# Minibinder substitutions against a bacterial DUF2442 protein

The target was a bacterial protein containing a DUF2442 domain, and the sequence used may represent just one domain of it.

Target sequence: MSVLLEKNGTTTAEVTMINARGILLFVGGKEYYLSYDRYPWFRNAKVSDVLDVTMPDEESLRWDAIDVDLEIDSIIHPERYPISF

The site included an acidic stretch of loop and strand (Asp57, Glu59, Asp67, Asp69, Glu71), a helix bearing Trp41, and the largely hydrophobic tail from Tyr81 to Phe85. The starting design, a 93-residue helical minibinder, faced it with helices 1, 2 and 4 and its C-terminal loop.

Starting sequence: SNPLSEEELKAVFKENAGKIRKLVLKLRKEKGMTAEEFFDEVYEIYIEGDDEDNLVYELARKLAEELGIENEENIYALANAIMIRVFQAYGLQ

Here is the predicted structure of the unmutated complex.
């Protein structure tokens, strides 16, 4: 487990682990598991591209190389954003 | 002016991701909406699929203006692409 980003405050984001089933994202002082089943863009992405996450603003995460934007609130509170297609 | 292909639309959104994010946030702030309220509104527009007088089309028009896109078919395509991108950003679960 990486805790190095805690020294940079709660406004930074980091992917701290990548495994066969998903990624572990550190943001807002907490870690969140993003499974490939729910976030399929990460499943076949290059490791370096998945590690290269930024926060364009306090509400957003961006993976520029794979063109993924995520709303942080939807990761923290997925129950607020039920999608049925 | 020919209709934008799916590949051309994807390229437009990738090339302009920062601009699109700024437009979305600006519109949310102008309307006083939380992230949840914004998602709920976009979802209602998706399921009702009614007219061009909605916030998704408003975003599409603003984006089209910024990009110099005048064709009405392309503006509709932008609106559809915006909805998809919003759903992706809020966790297609």
């Amino acid at each position: 487990m990486s805790v190095l980003l805690e020294k940079n405050g709660t406004t930074t984001a980091e992917v701290t682990m990548i495994n066969a089933r998903g990624i572990l994202l550190f943001v807002g002082g907490k870690e969140y598991y993003l499974s490939y089943d729910r976030y399929p863009w990460f499943r076949n992405a290059k490791v370096s591209d998945v590690l290269d996450v930024t926060m364009p603003d306090e509400e957003s995460l961006r993976w520029d190389a794979i063109d993924v934007d995520l709303e942080i609130d939807s990761i923290i509170h997925p129950e607020r954003y039920p999608i049925s297609f | 002016s020919n209709p934008l292909s799916e590949e051309e639309l994807k390229a437009v959104f990738k090339e302009n991701a920062g601009k699109i994010r700024k437009l979305v946030l600006k519109l949310r702030k102008e309307k006083g909406m939380t992230a949840e309220e914004f998602f709920d509104e976009v979802y209602e527009i998706y399921i009702e699929g009614d007219d061009e007088d909605n916030l998704v089309y408003e975003l599409a028009r603003k984006l089209a203006e910024e990009l110099g896109i005048e064709n009405e078919e392309n503006i509709y395509a932008l609106a559809n692409a915006i909805m998809i991108r919003v759903f992706q950003a809020y966790g297609l679960q």

All structures and binding outcomes here were computed, not measured in an assay. Each mutant was made from, and compared with, the best design up to that point, called the working design. Substitutions always refer to the binder.

## Ile20Ala

Introducing Ile20Ala loosened the predicted grip on the target. Neither side chain at this helix 1 position made steady contact with the target, but the binder's Lys14, Arg21 and Leu25 each lost a contact, while Arg21 gained packing against target Asp69. The isoleucine may have supported the helix from within the binder. The substitution was dropped.

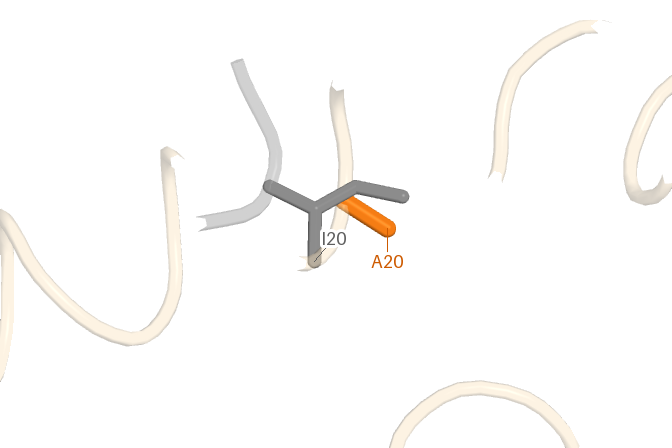
Ile20Ala, with the old side chain gray and the new one orange; target residues, blue in the close-ups, were too distant to be drawn here. In every panel, a dashed line is a polar contact in that particular model; a bond that most other predictions lack is treated as absent in the text.

## Ile47Arg, Gln88Met and Tyr90Phe

The modelled grip of the Ile47Arg, Gln88Met and Tyr90Phe mutant tightened, and it became the working design. In helix 4, Met88 lay against target Trp41 as glutamine had, offering the ring a less polar partner. Phe90 stayed on target Glu71 and Tyr81 but no longer met Ser74. Position 47 in helix 2 had no steady contact either way, and binder Arg21 gained a salt bridge to target Asp69. No single substitution could be credited.

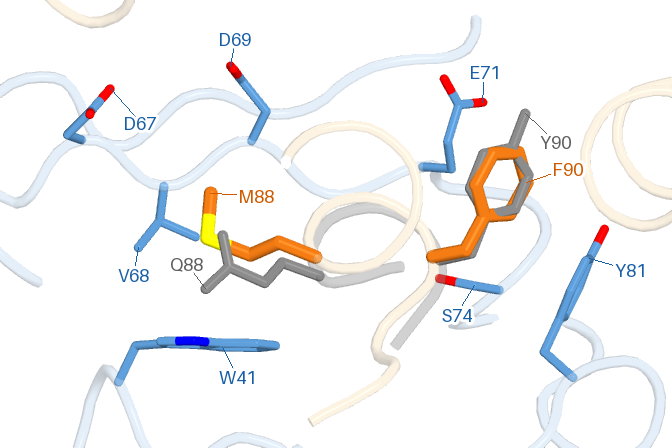
Tyr90Phe and Gln88Met with target Trp41, Asp69, Glu71, Ser74 and Tyr81.

## Ala17Val, Arg28Tyr and Met88Asp

Ala17Val, Arg28Tyr and Met88Asp together made a likely much poorer binder, with no reliable placement on the target, and were discarded. In helix 1, Ala17 had only grazed the target and Arg28 had paired with target Glu59. Tyrosine removed that positive charge, while aspartate put a negative one where Met88 had covered target Trp41, near an acidic strand. Either could have contributed.

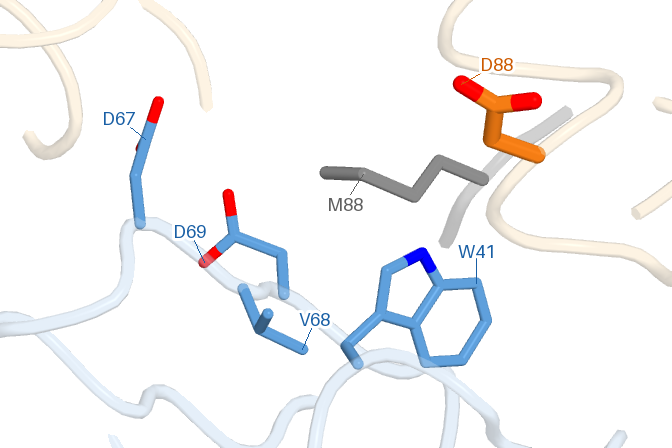
Met88Asp, overlaid on the earlier design's pose, with target Trp41, Asp67, Val68 and Asp69.

## Lys14Ser, Glu36Arg and Leu92Phe

When Lys14Ser, Glu36Arg and Leu92Phe were introduced, predicted binding declined sharply, and none was kept. Ser14 in helix 1 hardly reached target Asp67, against which lysine had rested. In helix 2, Arg36 still touched target Tyr81 but lost glutamate's hydrogen bond to it and the salt bridge to target Arg80. Phe92 in the terminal loop kept leucine's partners, target Pro82 to Phe85, so the contacts pointed more toward the charge changes.

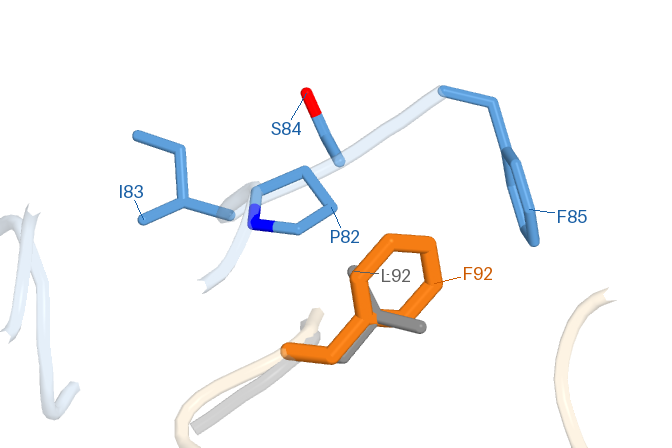
Leu92Phe with target Pro82, Ile83, Ser84 and Phe85.

## Tyr46Phe and Phe90Val

The Tyr46Phe and Phe90Val mutant was probably far looser than the working design, which was retained. Its bound position was uncertain. Tyr46 in helix 2 had packed against target Phe85, and Phe90 against target Glu71 and Tyr81. Position 46 gave up only a hydroxyl, whereas position 90 lost a whole ring, making valine the more plausible, though unproven, cause.

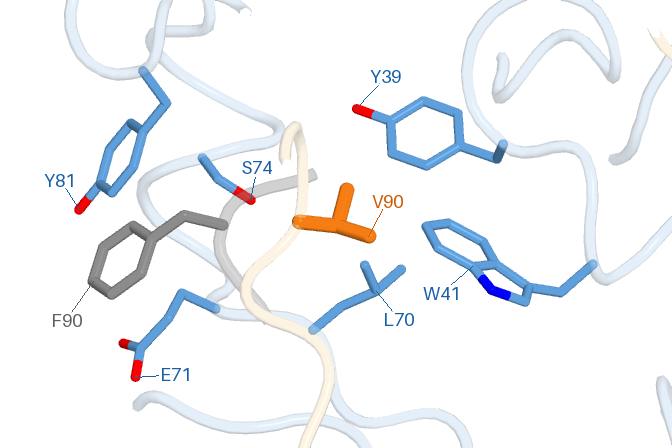
Phe90Val with target Trp41, Leu70, Glu71, Ser74 and Tyr81.

## Met88Leu and Gln93Val

Adding Met88Leu and Gln93Val greatly weakened the predicted grip and left no dependable pose, so both were dropped. The terminal Gln93 had touched target Pro40 and hydrogen-bonded to the backbone of target Asp37, Arg38 and Ile83. Valine has no side-chain group for such bonds, and branched leucine may have fitted target Trp41 less well than flexible methionine.

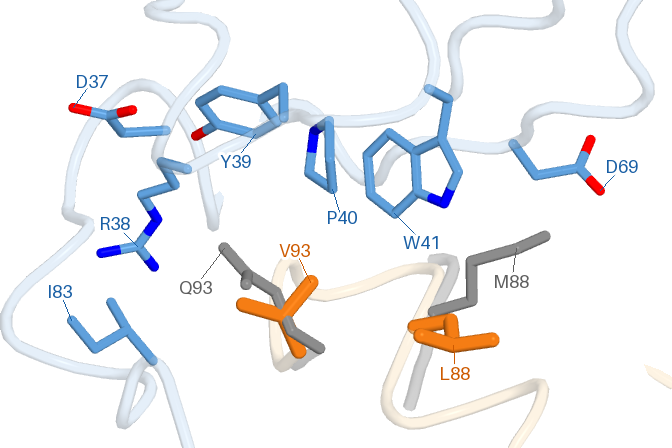
Gln93Val and Met88Leu with target Asp37, Arg38, Pro40, Trp41 and Ile83.

## Glu36Asp, Phe87Val and Ala89Leu

The computed grip of the Glu36Asp, Phe87Val and Ala89Leu mutant loosened greatly, with no convincing pose, and it was set aside. Aspartate shortened the side chain that had reached target Arg80, and valine removed the helix 4 ring that had met target Phe85. Ala89 had formed a backbone-to-backbone hydrogen bond with target Glu71, a close approach that leucine may have crowded.

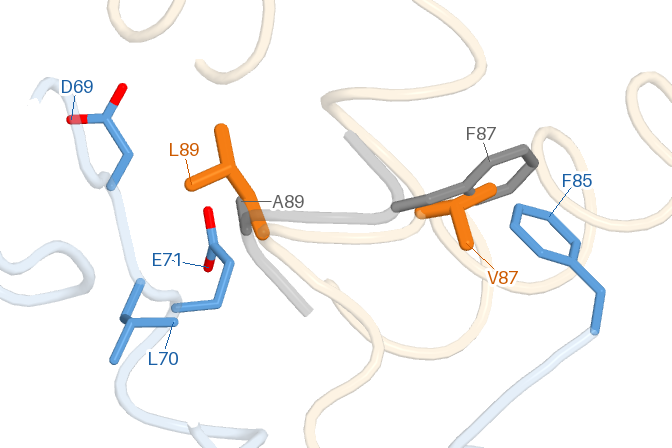
Ala89Leu and Phe87Val, overlaid on the earlier design's pose, with target Asp69, Leu70, Glu71 and Phe85.

## Gly91Asp

Gly91Asp alone gave a likely far poorer binder that could not be placed with confidence, and glycine stayed. This terminal-loop residue had lightly touched target Arg38, Trp41, Ser74, Pro82 and Ile83. Those surroundings may have left no room for a charged side chain, or the loop may have needed a backbone shape that glycine adopts most easily.

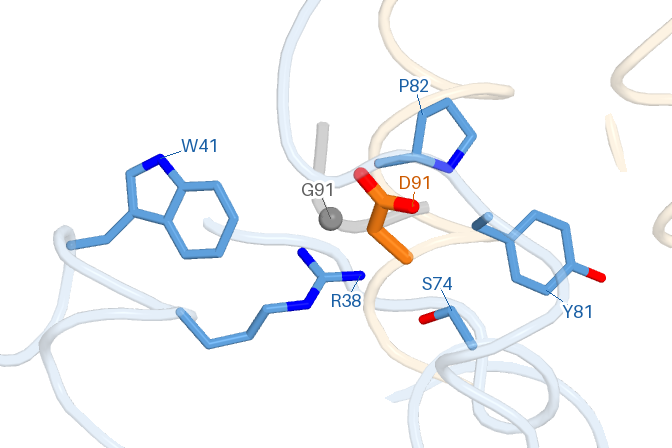
Gly91Asp, overlaid on the earlier design's pose, with target Arg38, Trp41, Ser74, Tyr81 and Pro82.

## Leu25Lys

With Leu25Lys, predicted binding improved, and the mutant became the working design. Leucine in helix 1 had merely rested against target Asp57. Lysine formed salt bridges with target Glu59 and Glu71 and a hydrogen bond with Ser60, while binder Met88 gained packing on target Val68. A long, positive side chain apparently suited this acidic patch better than a hydrophobic one.

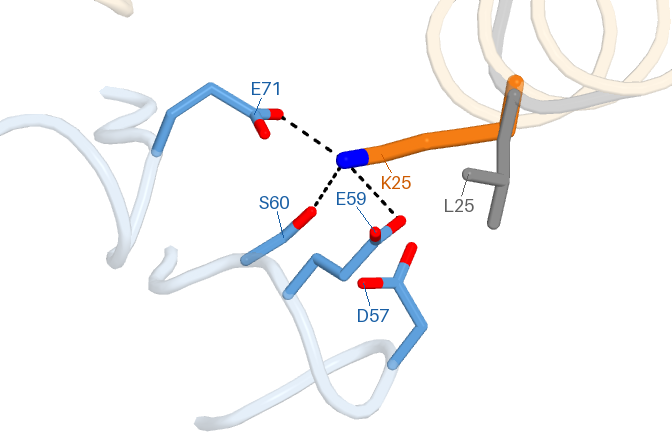
Leu25Lys with target Asp57, Glu59, Ser60 and Glu71.

## Arg21Tyr, Lys29Arg and Arg85His

The Arg21Tyr, Lys29Arg and Arg85His mutant was probably much looser and was not kept. Tyr21 in helix 1 traded a salt bridge to target Asp69 for packing and a hydrogen bond to Glu71. His85 in helix 4 replaced salt bridges to target Asp67 and Asp69 with a hydrogen bond to the latter. Arg29 kept lysine's pairing with target Glu59 and added Asp57. Losing two positive charges beside the acidic strand seemed to outweigh the gains, even though both arginines had sat near the like-charged target Arg62.

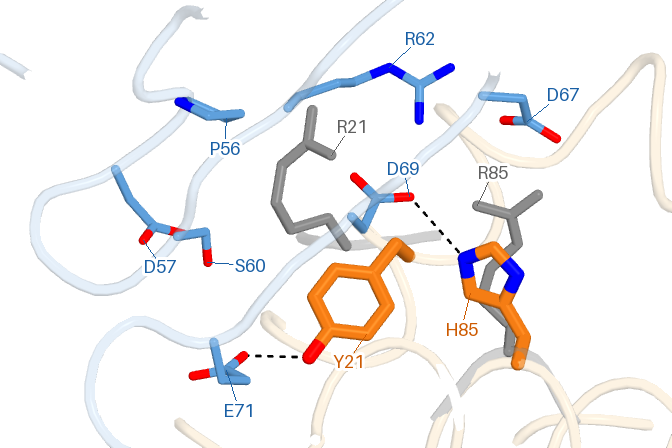
Arg21Tyr and Arg85His with target Asp57, Arg62, Asp67, Asp69 and Glu71.

## Phe39Tyr

Putting Phe39Tyr into the working design loosened its predicted grip considerably, so it was rejected. Phenylalanine in helix 2 had packed against target Tyr81 and Pro82. Tyrosine kept the first contact and hydrogen-bonded to the Pro82 backbone. Other bonds appeared too, but the binder's Lys29, Leu92 and Gln93 lost contacts. Accommodating the hydroxyl may have shifted the target's tail against the binder's terminal loop.

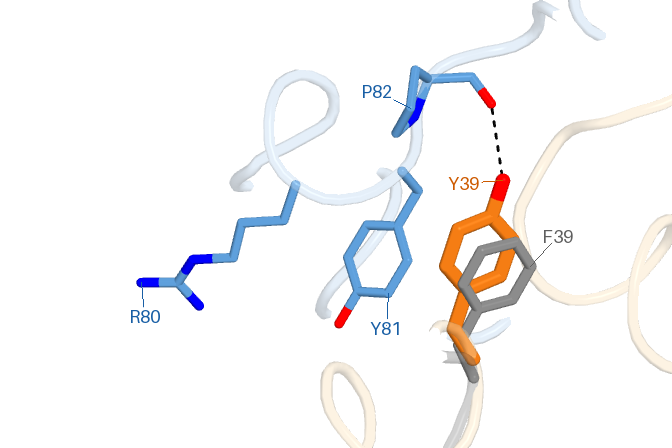
Phe39Tyr with target Arg80, Tyr81 and Pro82.

## Arg21Ala

The modelled grip of the Arg21Ala mutant was far weaker, and arginine was retained. It had packed against target Pro56 and paired with Asp69, whereas alanine made no steady contact. The binder's Lys14 and Glu36 also lost interactions. Together with the earlier tyrosine mutant, this suggested that arginine's charge and reach helped seat the binder.

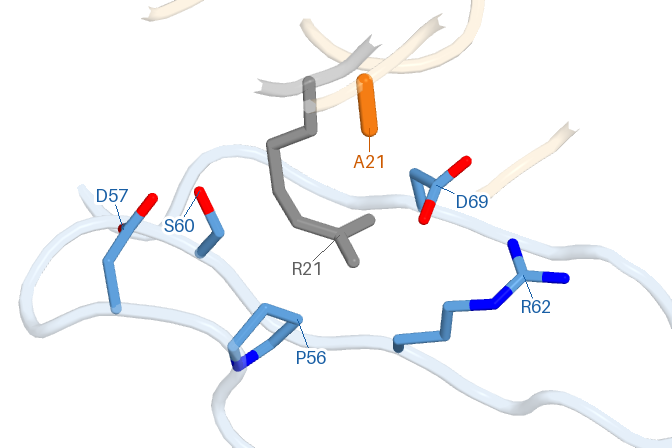
Arg21Ala with target Pro56, Asp57, Ser60, Arg62 and Asp69.

## Arg28Ser

Arg28Ser made a likely poorer binder and was dropped. Serine, short and neutral, could not replace the salt bridge to target Glu59, and the bridges from binder Lys29 to target Glu59 and binder Glu36 to target Arg80 also disappeared. Positive charge here appeared useful, though the predicted cost was smaller than for Arg21Ala.

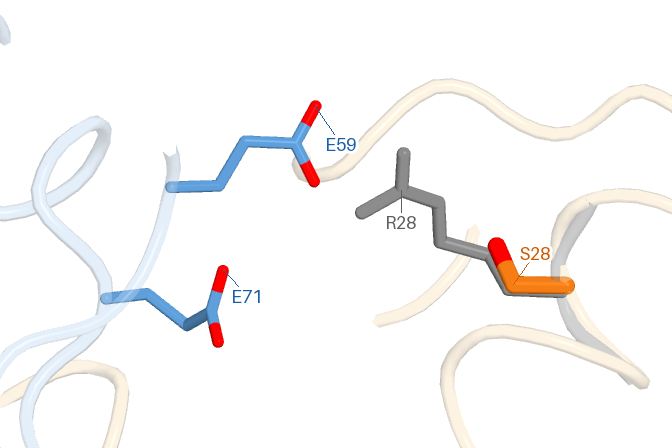
Arg28Ser with target Glu59 and Glu71.

## Lys14Asn

When Lys14Asn was introduced, predicted binding fell steeply, so lysine stayed. Like serine before it, asparagine only brushed target Asp67, where lysine had packed. That small contact change did not explain so large a decline, although both replacements removed length and positive charge near an acidic surface.

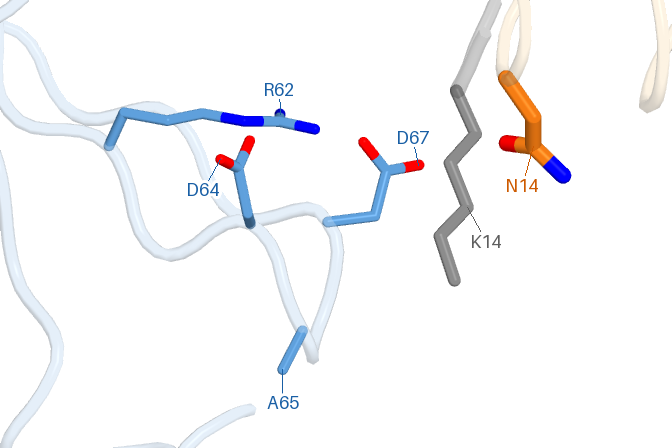
Lys14Asn with target Arg62, Asp64, Ala65 and Asp67.

## Phe39Tyr and Gln93Tyr

The Phe39Tyr and Gln93Tyr mutant was probably much looser and was discarded. Tyr39 again hydrogen-bonded to the backbone of target Pro82. Tyr93 had no lasting contact, giving up glutamine's packing on target Pro40 and its backbone bond with Ile83. Phe39Tyr had already fared badly alone, so the decline could not be assigned to Gln93Tyr.

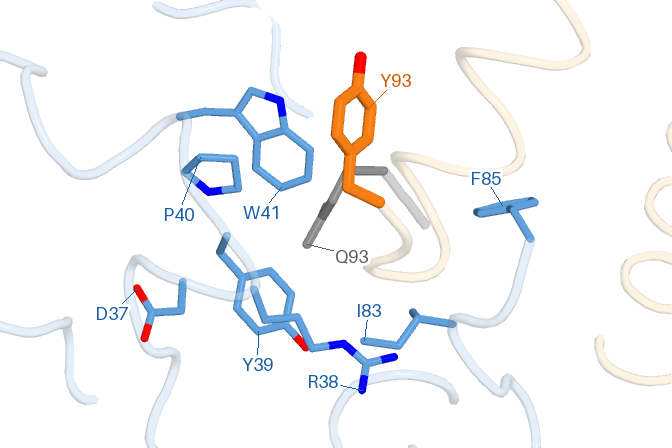
Gln93Tyr with target Asp37, Arg38, Pro40, Ile83 and Phe85.

## Ala35Lys and Phe39Leu

Adding Ala35Lys and Phe39Leu to helix 2 strengthened the predicted grip, and both were carried forward. Alanine had touched target Asp73, whereas lysine formed salt bridges to target Glu59 and Glu71 and packed against Tyr81. Leu39 kept target Tyr81 and exchanged Pro82 for Ile83, which binder Tyr43 now also contacted. Binder Lys25 released target Ser60 and Glu71, and binder Arg28 released Glu59, so Lys35 seemed partly to take over their role. The two substitutions were not tested separately.

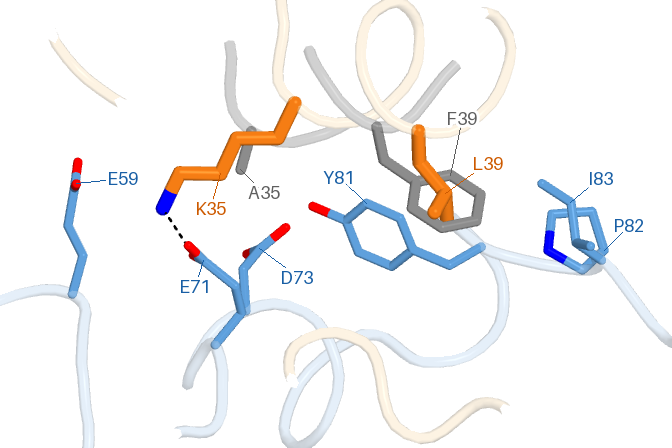
Ala35Lys and Phe39Leu with target Glu59, Glu71, Asp73, Tyr81, Pro82 and Ile83.

## Lys35Leu, Glu36Asp and Leu92Glu

The predicted grip of the Lys35Leu, Glu36Asp and Leu92Glu mutant loosened drastically, with no trustworthy pose, and it was rejected. Leucine could not form Lys35's salt bridges, and aspartate shortened a side chain that had lain against target Arg80 and Tyr81. Glutamate introduced charge where Leu92 had met the hydrophobic target Ile83 and Phe85. Any of these could have contributed.

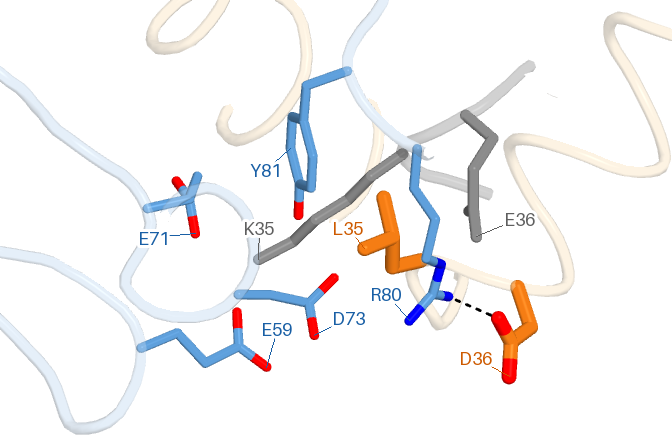
Lys35Leu and Glu36Asp with target Glu59, Glu71, Asp73, Arg80 and Tyr81.

## The final design

The best design carried Leu25Lys, Ala35Lys, Phe39Leu, Ile47Arg, Gln88Met and Tyr90Phe. It was predicted to bind far better than the starting design, with a confidently modelled interface.

Final sequence: SNPLSEEELKAVFKENAGKIRKLVKKLRKEKGMTKEEFLDEVYEIYREGDDEDNLVYELARKLAEELGIENEENIYALANAIMIRVFMAFGLQ

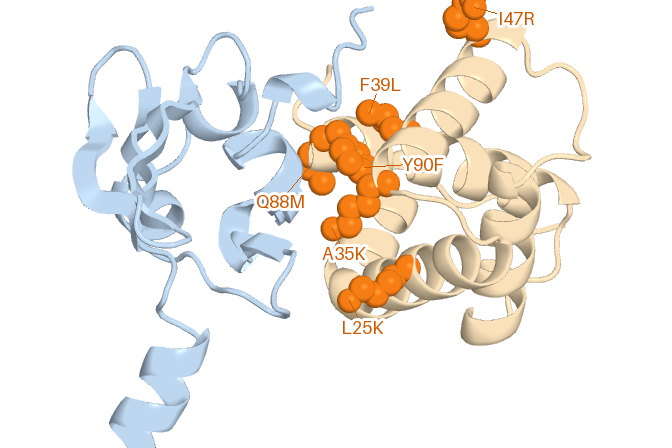
The final complex, with the target pale blue, the binder pale orange and the side chains that differ from the start as orange spheres.

## What the predictions favored

Against the target's acidic residues, the predictions favored long, positive side chains. Single substitutions supported binder Lys14 by target Asp67, Arg21 by Asp57 and Asp69, and Lys25 by Glu59. They also supported Arg28, although it had no steady contact in the final complex. Binder Lys35 and Arg85 fitted the same pattern but were changed only in combinations.

Against the target's tail and Trp41, the favored surface was mostly hydrophobic. Binder Leu39 and Phe90 met target Tyr81; binder Tyr43, Tyr46, Phe87 and Leu92 met target Phe85; and binder Met88 covered target Trp41. Binder Glu36 lay against target Arg80 and Tyr81, while Ala89, Gly91 and Gln93 hydrogen-bonded to the target backbone or through their own. Most of this evidence came from combined substitutions or contacts alone.

The clearest things to avoid were short, neutral replacements for the basic residues of helix 1, tyrosine at 39 despite its extra hydrogen bond, aspartate at 91, and alanine at 20, even though that position made no steady contact with the target.